Designing a minibinder against arsenite methyltransferase

The target is arsenite methyltransferase, an enzyme that adds methyl groups to arsenic; the sequence here may be just one domain of it. The binder is a helical protein of 67 residues. All structures and binding outcomes below come from computation, and none has been measured.

Target sequence: MEKIEIERSKVCRVERAGALDISLRKLFQDPRKIVGPFVKEGMTVFDLGCGPGFFTIEMAKRVGSAGKVVAVDLQEGMLEIVKGKIRNTNLQDIIELHKCQSDKIGLSITADFILIFYMLHEVPNQSSFLKEVHGLLKPNGKVLIVEPKFHVTKDDFKKYRELLKEIGFGIVEEPNVFFSRSFLINKIA

Starting binder sequence: MEFTEEEKEFAKKRGDQYIKFIEKYQGYNVEEMDEEEYMRFLEEALKHEKSEKSKKAIVEYLKKRLQ

Backbone model:
């Protein structure tokens, strides 16, 4: 009971959104710089743990009308925020909203790029989650995993590195993201 | 070191932005930092700053705010 409440509280803190919060985040974590290098026109992209759509919107602009962004979140409230943001815009035809389960993403299509921003540490079974991500990634696709540096230690991140290799991912690089630890990974098996 | 009122106001604004960022997006309570964590917080936050005078003003503000 206490363990469940703590995990829900952590998710709620990550999910809080507002105009002031968006401005603060862009000041330090510009989505154009973070996802821009990896998202090209025509791509299919997943935003896993999309929250209020901070990265979703930028990726949708970049993939364009020939591409697709699937915004995935456990919480309906976050998807409703995204829905409101894209209503009566051309992004409505580019962004698909998908509610996942706590232990299953549940998508039947594959992606060229998958973003996992500040959510891996909150997943109940990280191995199972990353195996599902592996299956959802196209052979030449890439995943960007970003974790909060102050909450996820160097030792935690080292354990993630070993887990990724066991599952069949290769580490391409470790992009620099403000106050974060990150992997850019690809499919090697 | 003495700073103008404008420099102090900037330091307060930017310092509070760093605190808000780590609490909201890192899930950490800055009031619970030990000395080593505090020094790491300063080091990481100040990588964003380009001016040495701004860095010093922000450090002075954060020291007062978090102690």
């Amino acid at each position: 009971m206490e363990k469940i409440e703590i995990e829900r509280s952590k998710v709620c803190r990550v999910e809080r959104a507002g105009a002031l919060d968006i401005s603060l985040r862009k000041l330090f974590q510009d989505p154009r710089k973070i996802v821009g290098p990896f998202v090209k026109e025509g791509m299919t992209v997943f935003d896993l743990g999309c929250g209020p759509g901070f990265f979703t919107i930028e990726m949708a602009k970049r993939v364009g009308s020939a591409g697709k962004v699937v915004a995935v979140d456990l919480q309906e409230g976050m998807l409703e925020i995204v829905k409101g943001k894209i209503r009566n815009t051309n992004l409505q035809d580019i962004i698909e909203l998908h509610k996942c389960q706590s232990d299953k993403i549940g998508l039947s299509i594959t992606a060229d790029f998958i973003l996992i921003f500040y959510m891996l540490h909150e997943v109940p079974n990280q191995s199972s989650f990353l195996k599902e991500v592996h299956g959802l990634l196209k052979p030449n696709g890439k995943v960007l995993i970003v974790e909060p540096k102050f909450h996820v230690t160097k030792d935690d991140f080292k354990k993630y590195r070993e887990l990724l290799k066991e599952i069949g991912f290769g580490i391409v690089e470790e992009p620099n993201v403000f106050f974060s630890r990150s992997f850019l990974i690809n499919k090697i098996a | 070191m003495e700073f103008t009122e404008e420099e102090k106001e900037f330091a307060k604004k930017r310092g509070d932005q760093y605190i808000k960022f780590i609490e909201k997006y890192q899930g950490y309570n800055v009031e619970e930092m030990d000395e080593e964590e505090y020094m790491r917080f300063l080091e990481e936050a100040l990588k964003h700053e380009k001016s040495e005078k701004s860095k010093k003003a922000i450090v002075e503000y954060l020291k007062k705010r978090l102690q």

The site combines a helical stretch of the target, bearing Leu24, Arg25, Leu27 and Phe28, with loops that present Tyr118, Lys149, Phe150, His151, Phe178 and Phe179. The target's Lys154 and Arg181 add positive charge nearby. The starting binder meets this surface with its first two helices and the loop between them. Each mutant is made from, and compared with, the best design so far, called the current lead.

1. Problem: What does aspartate in place of Glu44 do in the binder's second helix? Solution: Predicted affinity falls, and the starting design remains the current lead. Glu44 forms a salt bridge with the target's Lys149 and packs against Phe179. Aspartate keeps the charge on a shorter side chain, but this mutant has no reliable modelled pose, so the cause is unclear.

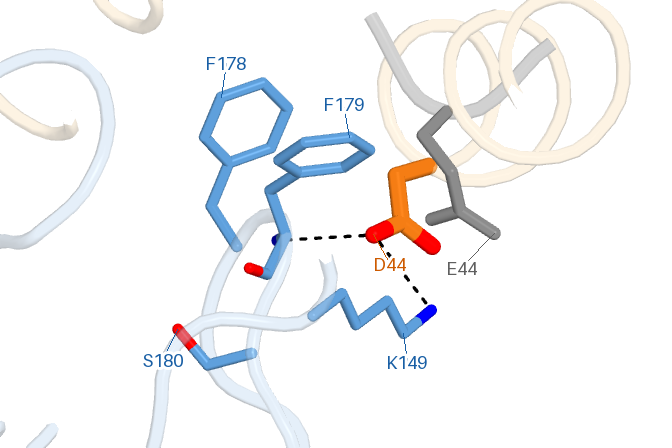
Aspartate in place of Glu44 near target Lys149 and Phe179, with the old side chain gray, the new one orange and target residues blue. Only one of the repeated predictions is pictured each time, with dashes for its possible hydrogen bonds; the discussion ignores those that don't recur across predictions.

2. Problem: How does the binder fare with leucine in place of Tyr25, glutamate in place of Arg40 and aspartate in place of Glu44? Solution: It comes out ahead in the prediction and becomes the current lead. In the first helix, Leu25 gives up a hydrogen bond to the backbone of target Asp21, keeps touching Arg25 and adds Leu20. Arg40 had no stable contact, whereas Glu40 forms salt bridges with target Lys154 and Arg181. Asp44 pairs with target Lys149, lies against Phe178 and Phe179, and hydrogen-bonds to the Phe179 backbone. Better charge matching may help, though no edit can be credited alone.

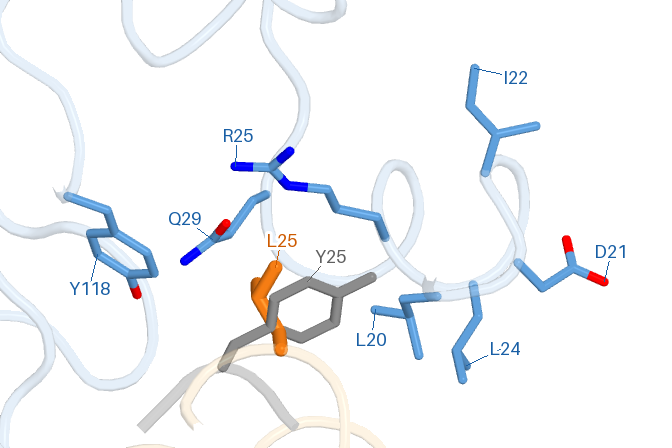
Leucine in place of Tyr25, with target Leu20, Asp21 and Arg25.

3. Problem: What follows from glutamate in place of Lys20, arginine in place of Glu40 and valine in place of Ser54? Solution: Predicted affinity falls, and the edits are dropped. Binder Glu20, in the first helix, keeps the contact with target Leu24 and adds Leu20, while position 54, in the third, stays off the interface. Arg40 replaces two salt bridges with a positive charge close to target Arg181, making repulsion a plausible cause.

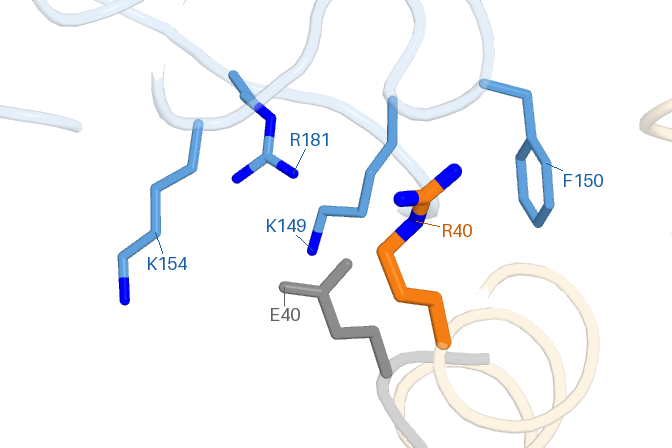
Arginine in place of Glu40, with target Lys149, Lys154 and Arg181.

4. Problem: What is the effect of leucine in place of Gln26, at the end of the first helix? Solution: Predicted affinity rises, and the mutant takes over as the current lead. Gln26 makes hydrogen bonds with the target's Tyr118, His151 and Phe179. Leucine loses these but packs against Tyr118, Pro148 and Phe179. A nonpolar side chain probably suits these rings better than an amide, which is costly to pull out of water.

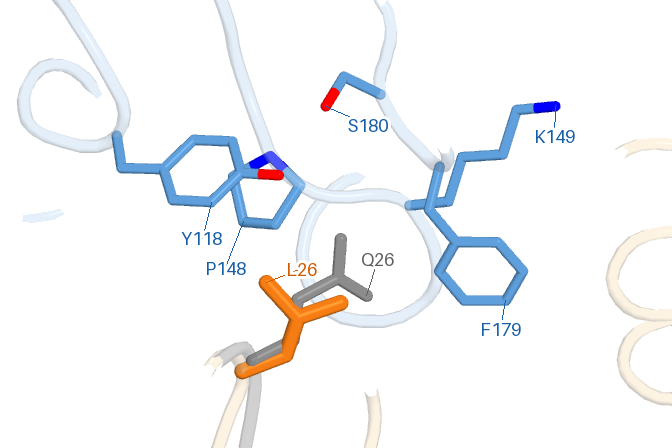
Leucine in place of Gln26, with target Tyr118, Pro148 and Phe179.

5. Problem: How does valine in place of Ala45, in the second helix, compare? Solution: The mutant comes out ahead in the prediction, and Val45 is carried forward. Both side chains only graze the target's Phe178. Valine may fill the space beside that ring better, but the contacts show no clear difference.

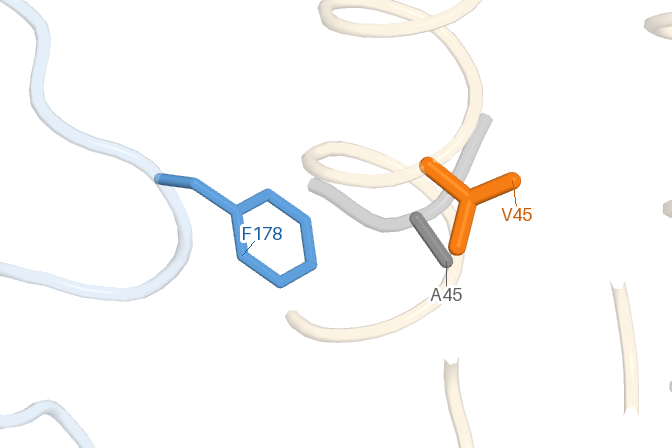
Valine in place of Ala45, beside target Phe178.

6. Problem: What happens with asparagine in place of Lys24, asparagine in place of Glu32 and tyrosine in place of Phe41? Solution: This mutant comes out behind in the prediction and is set aside. Binder positions 24, in the first helix, and 32, in the loop, have no lasting target contact before or after. Tyr41, in the second helix, rests on target Phe179 as phenylalanine does. The contacts leave the loss unexplained.

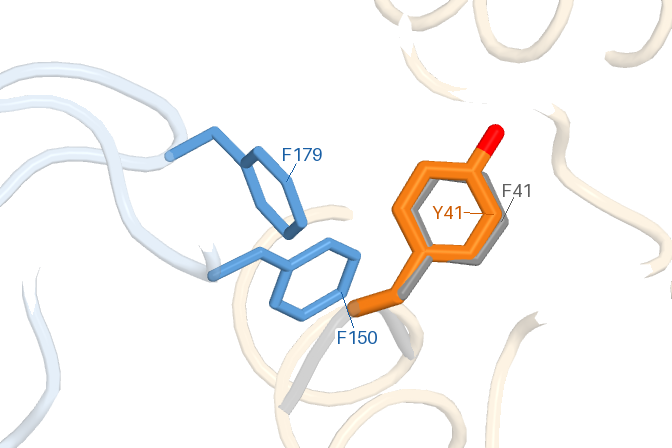
Tyrosine in place of Phe41, with target Phe150 and Phe179.

7. Problem: How does the first helix take histidine in place of Tyr18? Solution: Predicted affinity falls sharply, so the current lead stands. Tyr18 lies against the target's Phe28 and Phe178, and the mutant cannot be placed on the target with confidence. Histidine's more polar ring may be unwelcome between two phenylalanines.

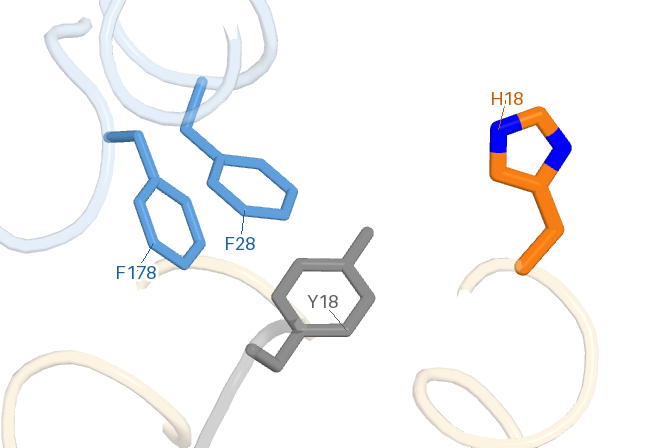
Histidine in place of Tyr18, laid onto the earlier design's pose beside target Phe28 and Phe178.

8. Problem: What comes of asparagine in place of Gly27, in the binder's loop? Solution: Predicted affinity is about the same, and Gly27 stays. Either residue only brushes the target's Cys12. Binder Ile22 picks up a contact with target Phe150, to no evident benefit.

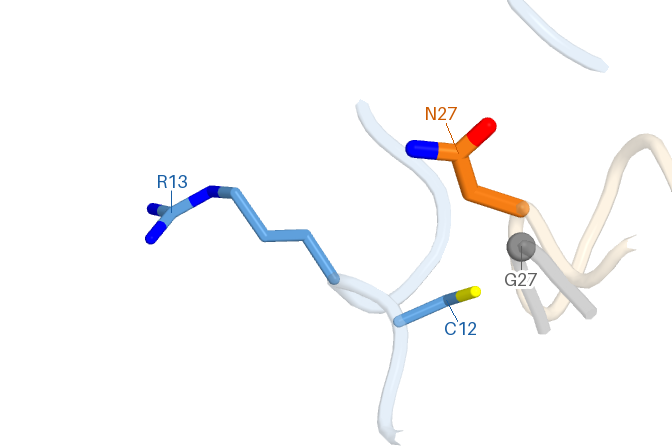
Asparagine in place of Gly27, with target Cys12 and Arg13.

9. Problem: What does glutamine in place of Glu37 do in the second helix? Solution: The mutant finishes level in the prediction and is not adopted. Both residues lie against the target's Phe150, and binder Asp44 gains some packing with Lys149. The contact at position 37 seems to need no charge.

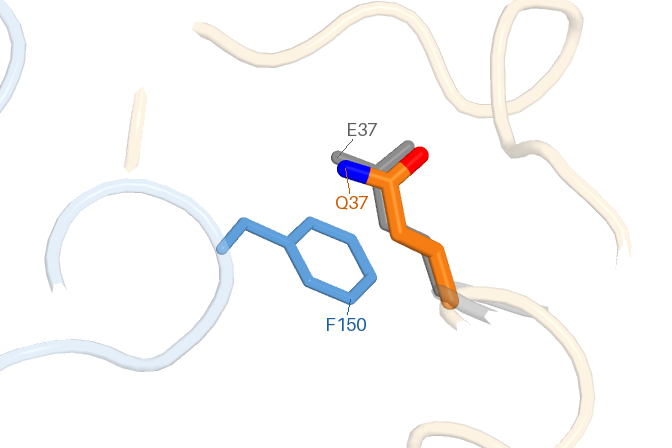
Glutamine in place of Glu37, beside target Phe150.

10. Problem: How does glutamate in place of Asp44 perform in the current lead? Solution: Predicted affinity hardly moves, and Asp44 is retained. Glutamate keeps the salt bridge to target Lys149 and both the packing and the backbone hydrogen bond with Phe179, but leaves Phe178. Binder Phe21 also loses target Arg25, and Glu40 loses Lys154. Either acid serves here, unlike in the starting design, so an edit's effect can depend on the surrounding sequence.

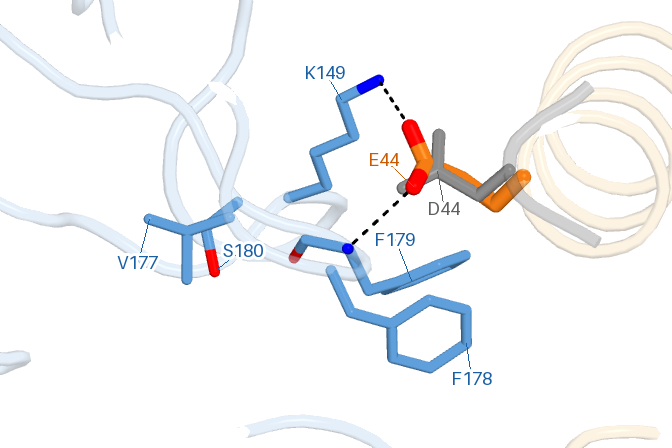
Glutamate in place of Asp44, with target Lys149, Phe178 and Phe179.

11. Problem: What results from histidine in place of Glu37, arginine in place of Glu40 and glutamate in place of Asp44? Solution: The mutant comes out far behind in the prediction and is discarded. His37 still touches target Phe150, and Glu44 keeps the main contacts of aspartate. Arg40 hydrogen-bonds to the backbone of target Lys149, but forfeits both salt bridges and again approaches Arg181. Since Glu44 alone makes little difference, the charge reversal is a likely cause, although His37 may contribute.

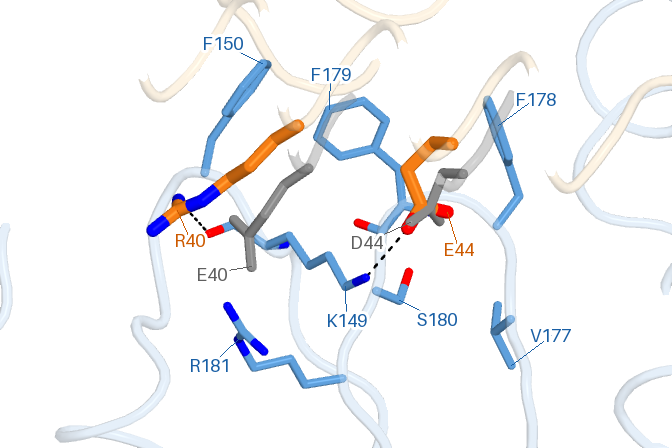
Glutamate in place of Asp44 and arginine in place of Glu40, with target Lys149, Phe179 and Arg181.

12. Problem: What about alanine in place of Tyr18, phenylalanine in place of Met33 and alanine in place of Val59? Solution: Predicted affinity rises, and all three edits enter the current lead. Ala18 keeps target Phe28 but no longer reaches Phe178. Phe33, in the loop, takes over methionine's contact with target Phe150, and position 59, in the third helix, stays clear of the target. Binder Arg14, Tyr28 and Glu40 gain packing on target Leu27, Phe179 and Phe150, respectively, while Glu40 loses its bridge to Lys154. The credit cannot be divided, but position 18 evidently can do without a ring.

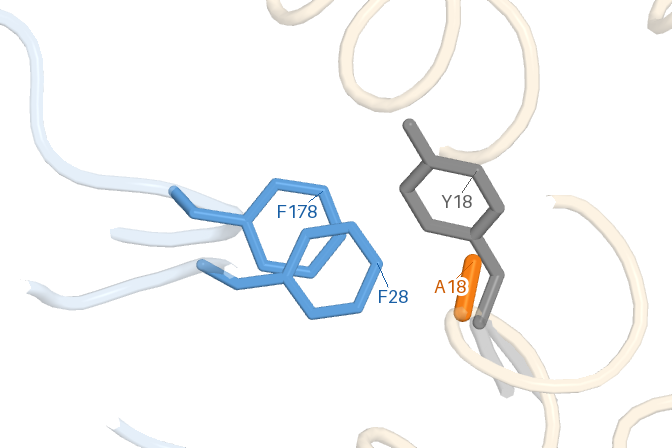
Alanine in place of Tyr18, with target Phe28 and Phe178.

13. Problem: What is the effect of tryptophan in place of Arg14, in the first helix? Solution: Predicted affinity falls steeply, and Arg14 stays. Arginine lies along the target's Leu27 and Phe28, whereas tryptophan touches only Phe28. Binder His48 also loses its hydrogen bond to the Leu27 backbone, and Asp44 its packing on target Phe179. A rigid ring may be unable to span the surface as the flexible arginine does.

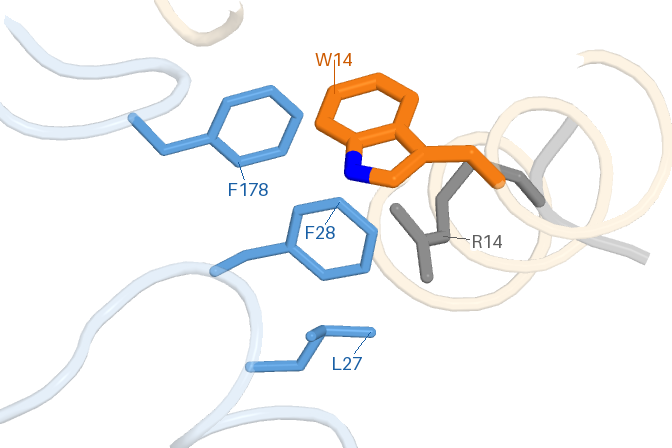
Tryptophan in place of Arg14, with target Leu27 and Phe28.

14. Problem: How does leucine in place of Arg14 compare? Solution: It lands far behind in the prediction, leaving the current lead unchanged. Leucine also keeps target Phe28 and misses Leu27. Binder Phe33 gains target Phe179, but Tyr28 loses that contact and a hydrogen bond to the Lys149 backbone, and Glu40 leaves Phe150. Both substitutions suggest that arginine's reach, or perhaps its charge, matters more than added hydrophobicity.

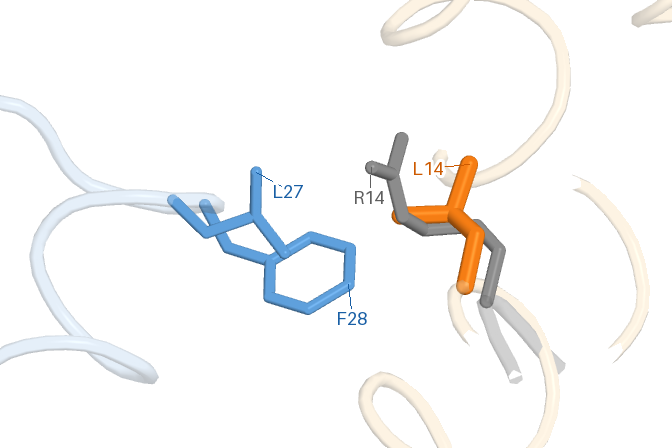
Leucine in place of Arg14, with target Leu27 and Phe28.

15. Problem: What follows from leucine in place of Ile22, asparagine in place of Glu37 and glutamine in place of Phe41? Solution: Predicted affinity falls a long way, and none of the edits is kept. In the current lead, binder Ile22 and Phe41 pack against target Phe179 from the first and second helices, and Glu37 touches Phe150. The mutant yields no trustworthy pose. Losing nonpolar cover for Phe179 could be responsible, but the edits are not tested separately.

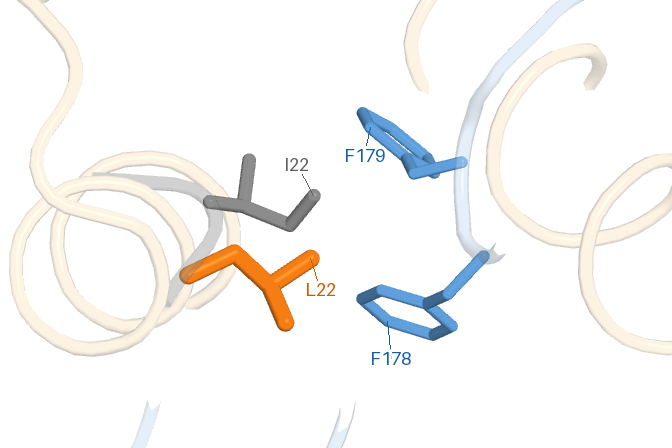
Leucine in place of Ile22, with target Phe178 and Phe179.

16. Problem: What does alanine in place of Val45 do at this stage? Solution: The mutant comes out well behind in the prediction, and Val45 remains. Valine now packs against the target's Phe178, which alanine scarcely reaches. Binder Glu40 regains target Lys154, but His48 loses its hydrogen bond to the Leu27 backbone. Valine's bulk may matter more now that position 18 no longer covers Phe178.

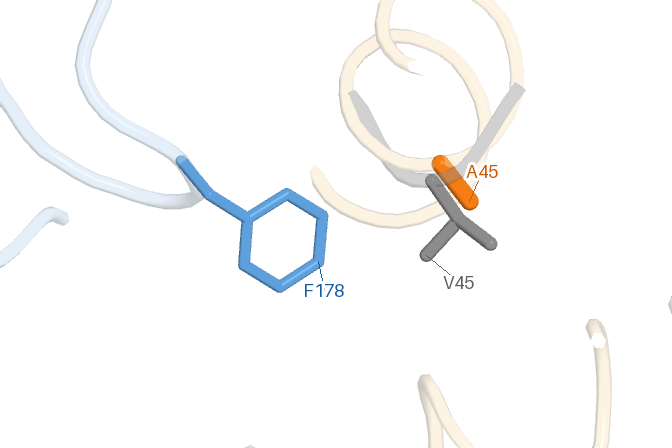
Alanine in place of Val45, beside target Phe178.

17. Problem: How does the binder fare with leucine in place of Arg14, serine in place of Tyr28 and tryptophan in place of Asp44? Solution: Predicted affinity falls heavily, and the current lead holds. No dependable pose emerges. Leu14 is already damaging alone. Serine also removes a loop tyrosine that packs on target Phe150 and Phe179 and hydrogen-bonds to the backbones of Lys149 and His151, while tryptophan removes an acid paired with Lys149. Their separate costs are unknown.

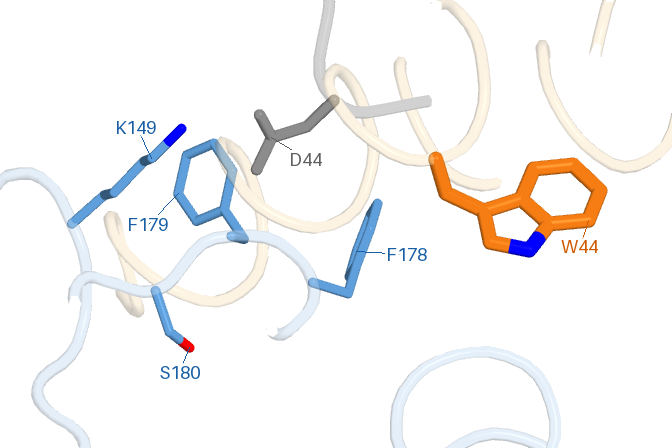
Tryptophan in place of Asp44, laid onto the earlier design's pose near target Lys149, Phe178 and Phe179.

The best design overall is mutant 12, which carries Ala18, Leu25, Leu26, Phe33, Glu40, Asp44, Val45 and Ala59. Its predicted affinity is far above that of the starting design, and its interface is modelled with confidence.

Final binder sequence: MEFTEEEKEFAKKRGDQAIKFIEKLLGYNVEEFDEEEYMEFLEDVLKHEKSEKSKKAIAEYLKKRLQ

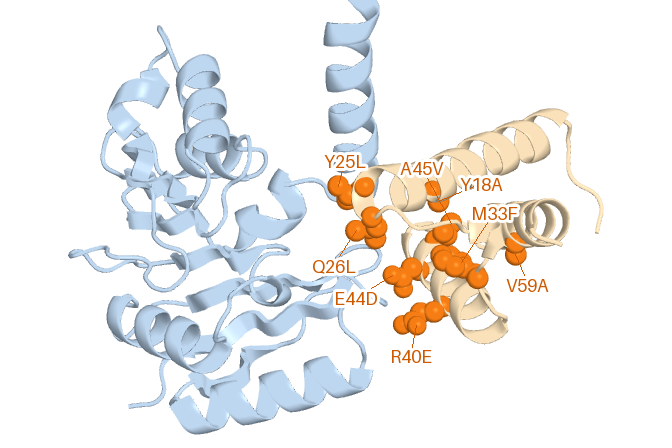
The final complex, with the target pale blue, the binder pale orange and side chains that differ from the start as orange spheres.

The predictions favor a binder that covers this target's aromatic residues with well-fitted, mostly nonpolar side chains. Leucine at binder position 26 and valine at 45 have the most direct support, the first against target Tyr118, Pro148 and Phe179, the second against Phe178. Binder Ile22, Tyr28, Phe33 and Phe41 surround target Phe150 and Phe179, though their individual worth is untested. Along the target's helix, binder Arg14 spans Leu27 and Phe28, joined on Phe28 by Gln17, Ala18, Phe21 and His48.

The predictions also favor acids facing the target's positive charges: glutamate at binder position 40 for Lys149 and Arg181, and aspartate or glutamate at 44 for Lys149. Binder position 27 tolerates asparagine, and 37 tolerates glutamine. They disfavor tryptophan or leucine at 14, histidine at 18 and alanine at 45. On the evidence of combined edits only, arginine at 40 and polar side chains at 41 are also best avoided.